Scientist: The target is the chi subunit of DNA polymerase III from Atopomonas, or possibly one domain of it. The site spans a helical face, the neighbouring strands and nearby loops, and the binder is a nanobody.

Target sequence: MSARVDFYIQGSDQAQQRLILACQIAGKAYRTGQRVHLYCRDQAQLNTLDELLWSLRDEAFFAHDSQPPYHAPITLGHSDDAPKADVLINLAPNIPAFVGQFPRIMELLNQEPEVIQSGRDNYRHYRQQGYDLHSHNL

Starting nanobody: QVQLVESGGGLVQPGGSLRLSCAASGFTFSRYFMNWYRQVPGQGLEWVTSINTSGSTAYADSVKGRFTVSRDNPKSTVSLQMNSLKPEDTGVYYCMAFLVSNLDYDHWGQGTQVTVSS

Folding the sequences together gives this model.
């Protein structure tokens, strides 16, 4: 059986709100005992996300690694290195080469035209590869 | 029932301008992402520009600064103002619409020819 892919389509076109949503989803997954890898487009996005994770008031949520080697339950990256984890949260425009390692993938989209364009490409790719696809309008 | 009808194409000299229009019917226009694509001779379909439901836009690098997309929700139209046209802009221009809640379902127009030639 192919892994499950959930597309979450946020109604905002503000990049900051998309990253806040990613942190909230990672936090929920962490609190249920799941390990999460957040895949970022670049170091700048990773740095912003790292700062958002530190600014959250849930102190259990601050335990994360932003570069290899990965040991924390929440990890951030923008390279081909990824830990074994339960959930991949994709914030990049591309599907990472390691996507097949994850039993569950979450594609976080919003109303930014660039994000929607890459999200549509990724949706078609996952469908062509036989993934179990679900879409959610937030 | 859904229709997208492009107009405004034609023959123009390099450096000239054209304004394309796309009239939409059969759906709630204001809820749809609107897009322009083009089929350039010898190449596949190429994305040109998009405009979201709130008016935010994105452009292909090859047209930035020369093309401007706009939408008129009361009239159910999207327009493409094309300035400083080049021979490389020659092609069939298509209007395309989709609802973001359905990422894999597109509505396409029949296209309008743009020819940039001296």
């Amino acid at each position: 059986m192919s892994a499950r892919v959930d597309f979450y389509i946020q109604g905002s076109d503000q990049a900051q709100q998309r990253l806040i949503l990613a942190c909230q989803i990672a936090g929920k997954a962490y609190r249920t005992g799941q390990r999460v890898h957040l895949y970022c487009r670049d170091q700048a996005q990773l740095n912003t996300l790292d700062e958002l994770l530190w600014s959250l008031r849930d102190e259990a949520f601050f335990a994360h690694d932003s570069q290899p080697p990965y040991h924390a339950p929440i990890t951030l990256g923008h390279s081909d290195d990824a830990p074994k984890a339960d959930v991949l949260i994709n914030l990049a425009p591309n599907i990472p080469a390691f996507v097949g390692q994850f039993p569950r993938i979450m594609e976080l989209l919003n109303q930014e035209p660039e994000v929607i364009q890459s999200g549509r490409d990724n949706y078609r790719h996952y469908r062509q590869q036989g993934y179990d696809l679900h879409s959610h309008n937030l | 029932q859904v229709q997208l009808v492009e107009s405004g194409g034609g023959l123009v000299q390099p450096g000239g301008s054209l304004r394309l229009s796309c009239a939409a019917s059969g759906f709630t226009f204001s809820r749809y992402f609107m897009n322009w694509y083009r089929q350039v001779p010898g190449q596949g379909l190429e994305w040109v520009t998009s405009i979201n439901t709130s008016g935010s836009t994105a452009y292909a690098d090859s047209v930035k600064g020369r093309f401007t997309v706009s939408r008129d929700n009361p009239k159910s139209t999207v327009s493409l103002q094309m300035n400083s046209l080049k021979p490389e802009d020659t092609g069939v221009y298509y209007c395309m619409a989709f609802l973001v809640s359905n990422l894999d379902y597109d509505h396409w127009g029949q296209g309008t020819q743009v020819t940039v030639s001296s």

Numbering runs sequentially along each chain, with no antibody scheme. How do the two meet?

Colleague: All the structures and binding outcomes here are computed rather than measured. The nanobody's F33, N52, S56 and A58 gather around target P113, and W47 lies against target Q117. In its third binding loop, CDR3, F98 and V100 cover target I116, L103 sits in a hydrophobic patch, and D104 and D106 pair with target arginines.

Scientist: The starting design is the current lead. True or false: a variant with F33L and D106W binds about equally well?

Colleague: False; it is predicted to bind worse. In the lead, F33 of CDR1 rests on target Q111, P113 and I116, and D106 forms a salt bridge with target R120. The variant has no reliable placement, so losing the ring, the charge or both could be responsible.

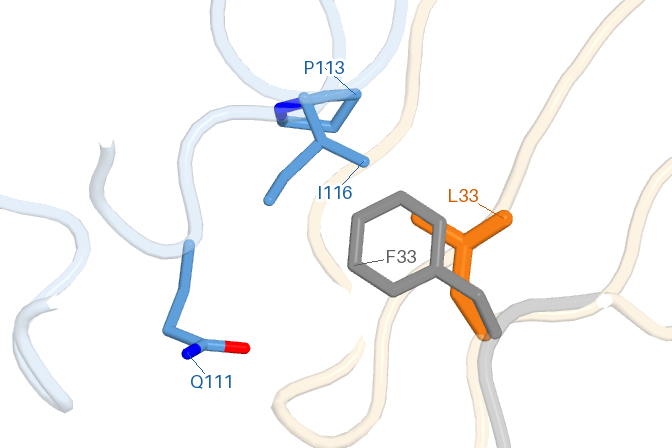
F33L overlaid on the lead's pose, with the old side chain gray, the new one orange, and target Q111, P113 and I116 blue. Here and below, any dashes link polar atoms that lie close in one sampled model; the text follows the consensus of the predictions, so the two can differ.

Scientist: Would F33L with N35S bind less well than the current lead?

Colleague: Yes, less well, by prediction. N35, also in CDR1, only grazes target Q117, which makes the lost phenylalanine the likelier suspect. But the variant settles into no clear position, and neither change appears alone.

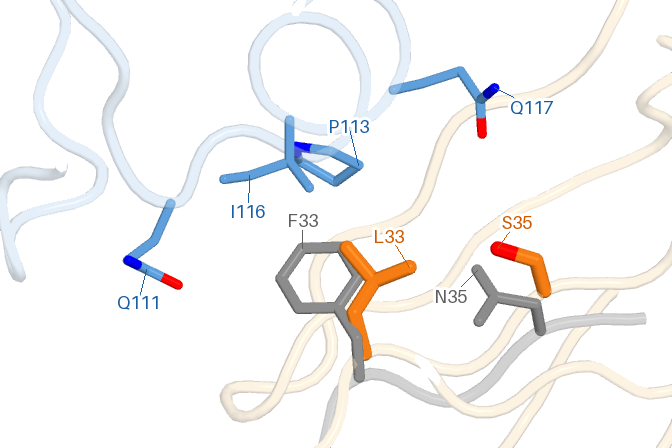
F33L and N35S beside target Q111, P113, I116 and Q117.

Scientist: Does S56T with F98E bind more tightly?

Colleague: No; predicted binding is weaker. S56 in CDR2 hydrogen-bonds to target D13, while F98 lies against target I116 and R120. The new contacts are uncertain. Glutamate might pair with arginine, but would probably be a poor cover for isoleucine.

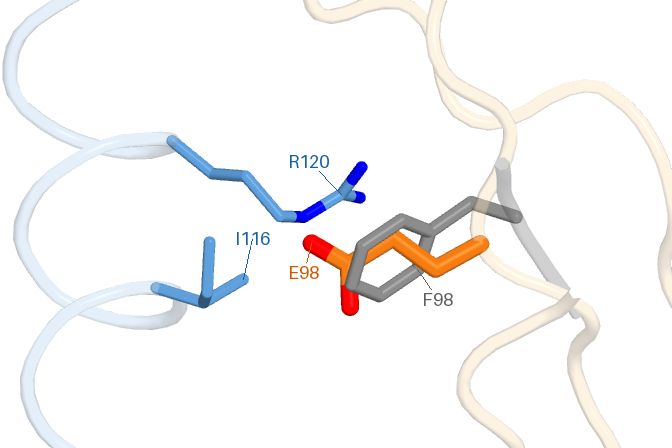
F98E overlaid on the lead's pose, with target I116 and R120.

Scientist: Suppose I claim that N52G with N102R binds about as well as the current lead.

Colleague: True, as modelled, and the lead stays. Glycine gives up the hydrogen bond from N52 in CDR2 to the backbone of target Q111, while binder S54 gains one to target D13, perhaps compensating. Binder residue 102 only brushes target R120 with either side chain.

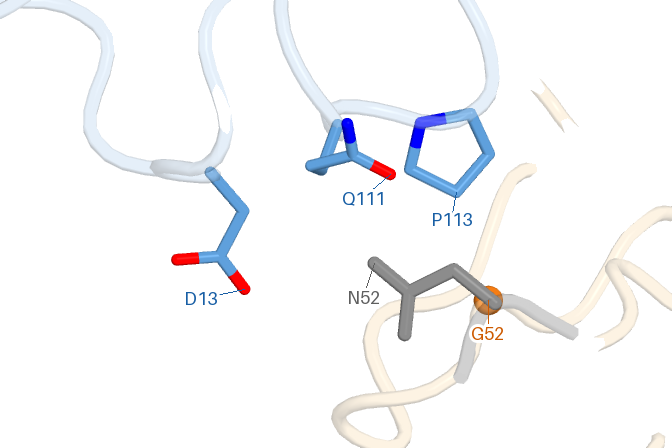
N52G near target D13, Q111 and P113.

Scientist: Would F33I with S56V weaken binding?

Colleague: Yes, it is expected to. Isoleucine replaces the flat ring over target Q111, P113 and I116 with a branched shape, and valine lacks the hydroxyl that bonds to target D13. Either could matter, but there is no dependable complex to inspect.

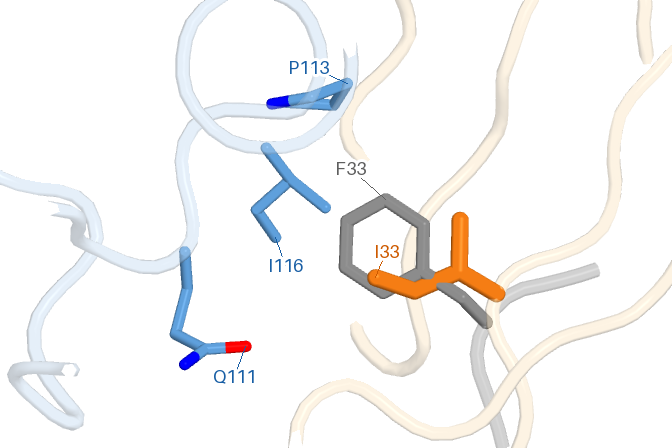
F33I beside target Q111, P113 and I116.

Scientist: Does N35H with S101K tighten binding?

Colleague: No; modelled binding is weaker, with the placement unresolved. Binder N35 and S101 only skim target Q117 and N137, respectively, so the old contacts don't explain it. The larger side chains may be hard to accommodate.

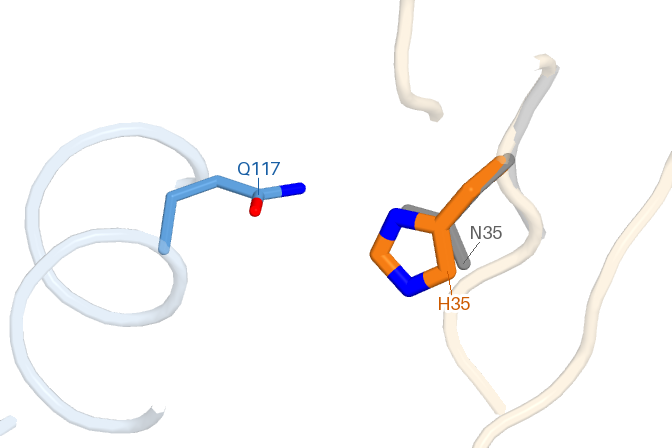
N35H overlaid on the lead's pose, with target Q117.

Scientist: True or false: F98Y with V100R matches the current lead.

Colleague: False; it is predicted to bind worse. Both original residues lie against target I116. Bringing a hydroxyl and a long, charged side chain to that nonpolar surface may be unfavorable, though the variant's geometry is too uncertain to tell.

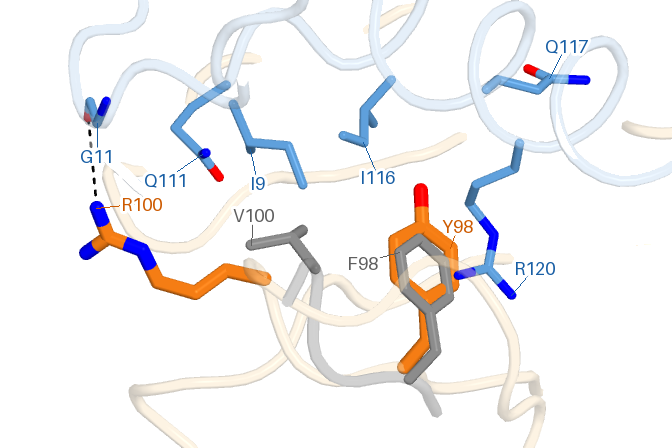
F98Y and V100R among target I9, G11, Q111, I116, Q117 and R120.

Scientist: Would S56T with Y105E bind less well?

Colleague: No, it is predicted to bind far better, and it becomes the current lead. T56 keeps serine's hydrogen bond to target D13 and its contact with P113. In CDR3, Y105 has no consistent target partner, whereas E105 hydrogen-bonds through its backbone to target R120. Glutamate may suit the arginine-rich helix, and threonine's methyl may steady CDR2, but neither change can take sole credit.

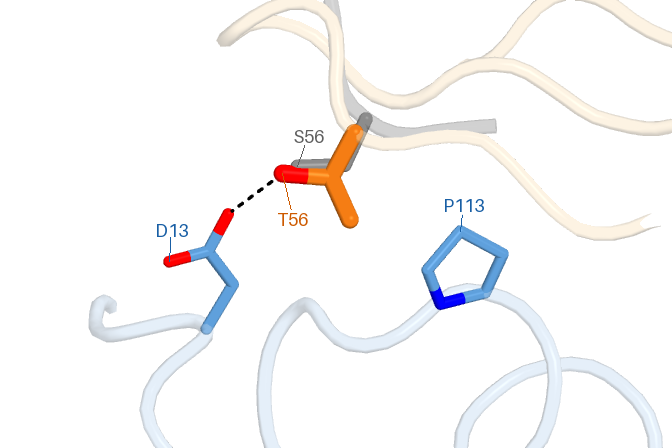
S56T beside target D13 and P113.

Scientist: On that new lead, do L103V and D104R give tighter binding?

Colleague: No; predicted binding is far weaker, with no trustworthy placement. L103 nestles among target F7, I9, L109, R120 and Y123, and D104 forms salt bridges with target R124 and R127. Valine may be too short for the patch, and arginine would face like charges.

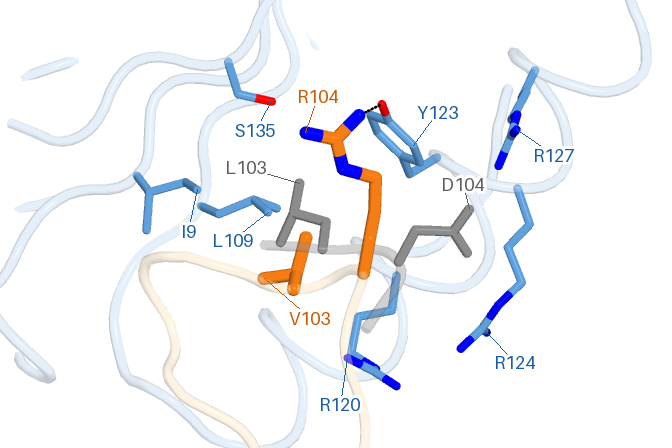
L103V and D104R with target I9, L109, R120, Y123, R124, R127 and S135.

Scientist: My claim is that F33Q with T56Y leaves binding about the same.

Colleague: False; computed binding is far worse. Glutamine removes the aromatic surface against target Q111 and I116, while tyrosine probably holds its hydroxyl too far out to copy threonine's bond to target D13. Both are inferences from the lead, since the variant's position is unclear.

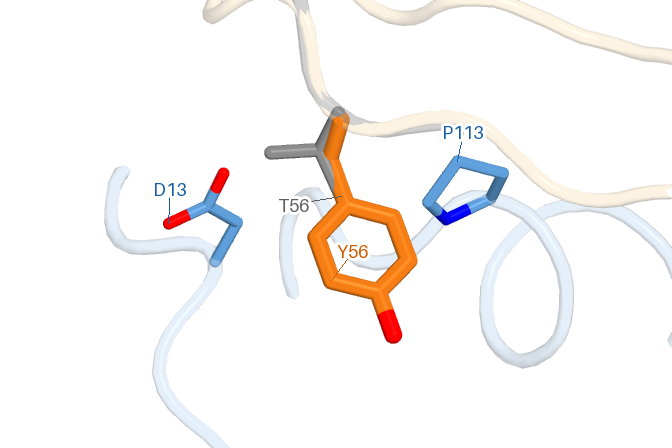
T56Y overlaid on the lead's pose, with target D13 and P113.

Scientist: Would F98V with L103K bind less well than the current lead?

Colleague: Yes, far less well in the prediction, which finds no convincing arrangement. Valine offers less surface to target I116 and R120, and lysine would bring a charge among target F7, I9 and L109, where shedding its water is probably costly.

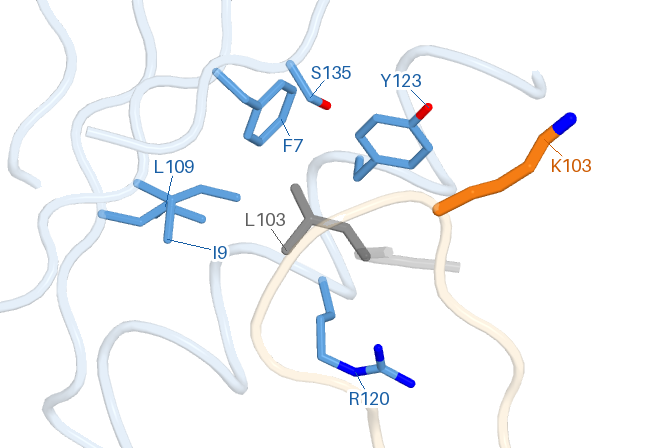
L103K overlaid on the lead's pose, with target F7, I9, L109, R120, Y123 and S135.

Scientist: Does F98L with V100I bind more tightly?

Colleague: No; binding is expected to be far weaker. In the lead, F98 meets target I116 and R120, and V100 meets target I9 and I116. The replacements are hydrophobic too, yet yield no well-defined complex, suggesting that shape matters here as well.

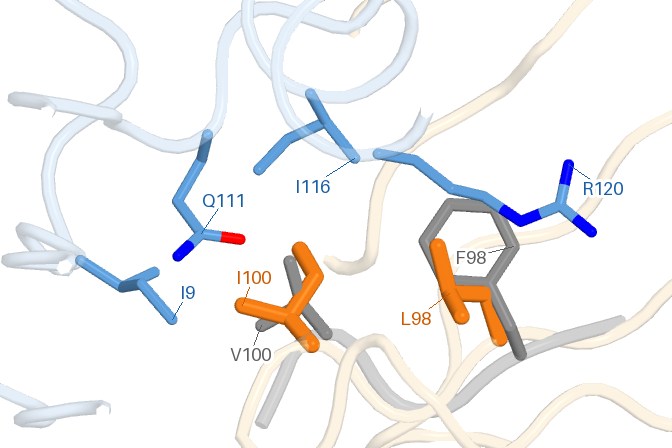
F98L and V100I near target I9, Q111, I116 and R120.

Scientist: N52M with L103Y binds about as well as the current lead: true or false?

Colleague: False; it is modelled as far worse, with uncertain contacts. Methionine cannot reproduce N52's hydrogen bonds to target D13 and the Q111 backbone. Tyrosine is bulkier and more polar than leucine, and may fit poorly among target F7, I9 and L109.

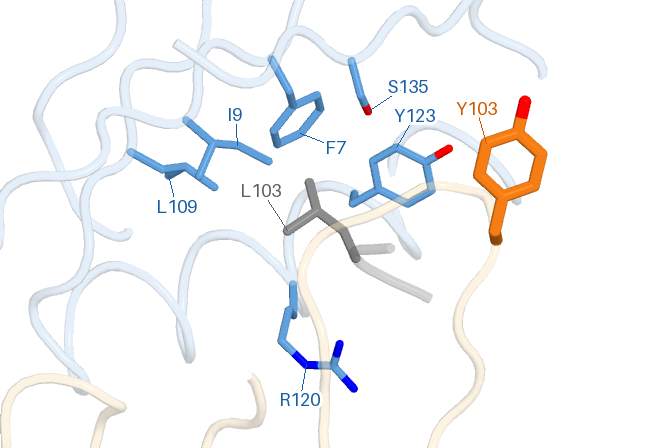
L103Y overlaid on the lead's pose, with target F7, I9, L109, R120, Y123 and S135.

Scientist: Would F33V with N52Y reduce binding?

Colleague: Yes, the predicted loss is large. Valine may fall short of target Q111 and I116, while tyrosine may crowd the spot where N52 bonds to target D13 and Q111. No firm placement emerges to check either idea.

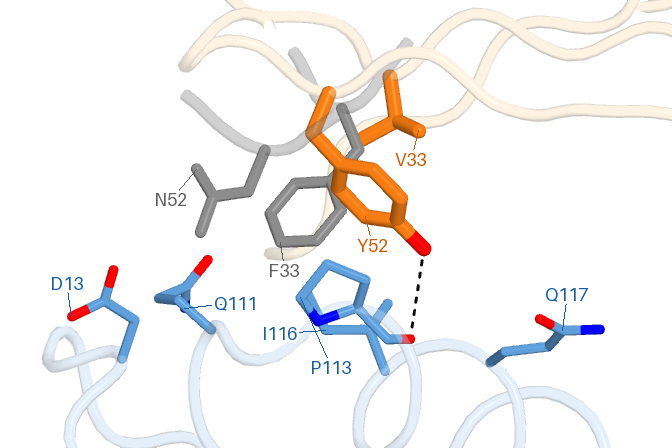
F33V and N52Y with target D13, Q111, P113, I116 and Q117.

Scientist: Is binding tighter with F98W and E105H?

Colleague: No; it is computed to be far weaker. W98 still lies against target I116 and R120, and H105 keeps the backbone hydrogen bond to R120. Elsewhere, binder V100 loses target I9, and binder D104 loses its salt bridge to target R124. The larger ring may shift CDR3, or the missing negative charge may matter; the backbone bond alone seems insufficient.

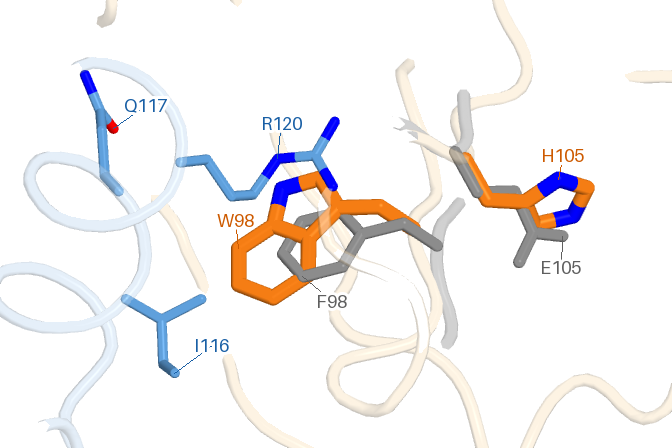
F98W and E105H beside target I116, Q117 and R120.

Scientist: Is it true that N52S with D106E binds about as well as the current lead?

Colleague: No, it is predicted to bind worse. S52 loses the hydrogen bonds to target D13 and Q111. D106 pairs with target R120 and R124, but the longer E106 keeps only R124. Binder F33 gains contact with target P113, while V100 loses target I9 and D104 loses target R124. Polarity and charge are preserved, so side-chain reach may be the issue.

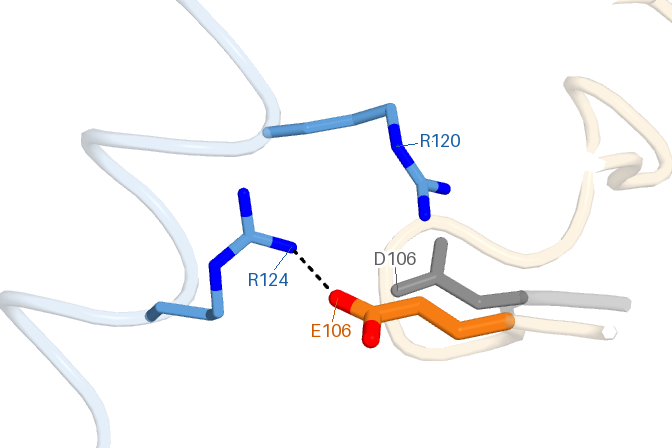
D106E beside target R120 and R124.

Scientist: Would F33L with L103T bind less well?

Colleague: Yes, far less well, as modelled, and without a reliable pose. The ring against target Q111 and I116 is gone, and a short, polar threonine replaces leucine at the hydrophobic patch. Packing could suffer in both places.

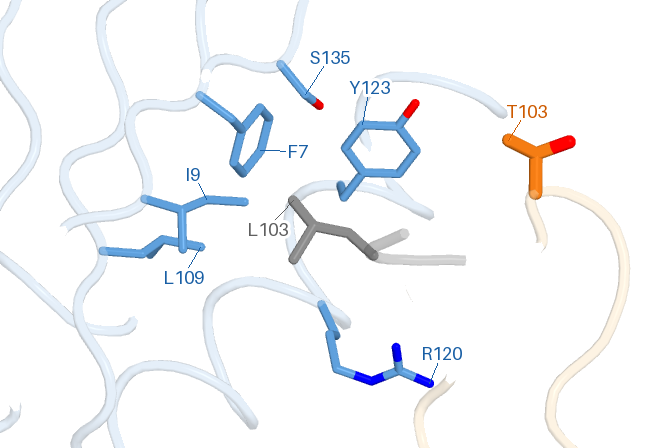
L103T overlaid on the lead's pose, with target F7, I9, L109, R120, Y123 and S135.

Scientist: Does V100P with D104S bind more tightly than the current lead?

Colleague: Yes, it is predicted to bind more tightly, and both changes are kept. P100 only grazes target I9, Q111 and I116. S104 stays against target Y123 but gives up the salt bridges to R124 and R127, and binder D106 also loses R124. Meanwhile W47, in the nanobody framework, gains a hydrogen bond to target Q117. These contacts don't readily explain the gain; proline may stiffen CDR3 in a useful shape, but neither change is isolated.

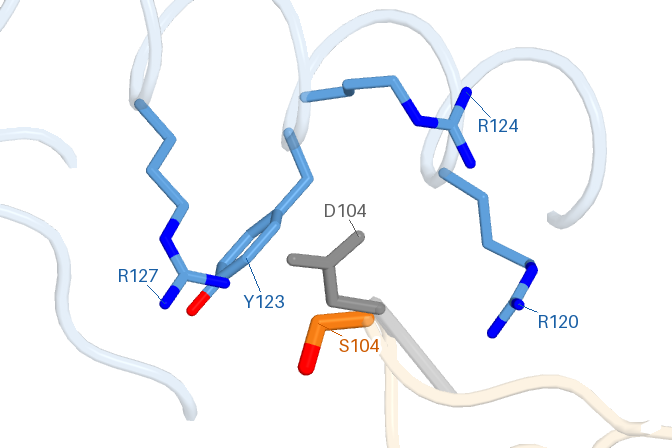
D104S with target R120, Y123, R124 and R127.

Scientist: Which design comes out best overall?

Colleague: That one, carrying S56T, V100P, D104S and Y105E. It is predicted to bind far better than the start, with a confidently modelled interface.

Final nanobody: QVQLVESGGGLVQPGGSLRLSCAASGFTFSRYFMNWYRQVPGQGLEWVTSINTSGTTAYADSVKGRFTVSRDNPKSTVSLQMNSLKPEDTGVYYCMAFLPSNLSEDHWGQGTQVTVSS

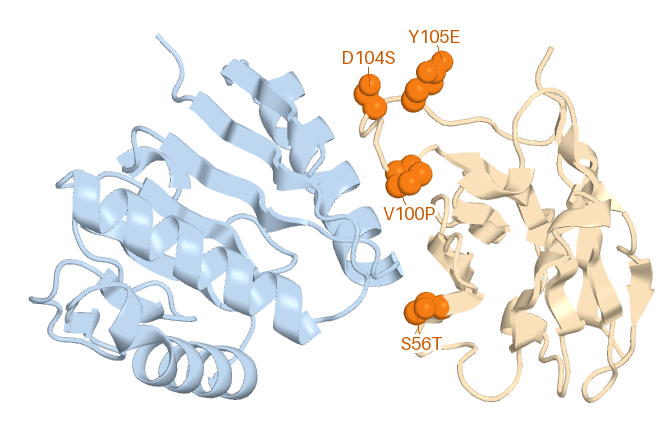
The whole final complex, with the target pale blue, the binder pale orange, and side chains that differ from the start as orange spheres.

Scientist: So what does this target want from a binder?

Colleague: The predictions favor closely fitted hydrophobic side chains: F33 against target Q111 and I116, F98 against target I116 and R120, and L103 among target F7, I9, L109 and Y123. Beside them, they favor compact hydrogen-bonding residues, with N52 and T56 meeting target D13 and N52 also reaching the Q111 backbone. W47 engages target Q117, and A58 rests on target P113 and E114.

Target R120 is the polar hub, taking a salt bridge from binder D106 and backbone hydrogen bonds from N102 and E105. Proline at 100 and serine at 104 are favored together, so salt bridges to target R124 and R127 appear dispensable.

Because the changes come in pairs, advice on single positions is inference. Still, the predictions argue against replacing the binder's F33, F98 or L103, even with similar residues, against bulky side chains at 52 and 56, and against positive charge at 100, 103 or 104.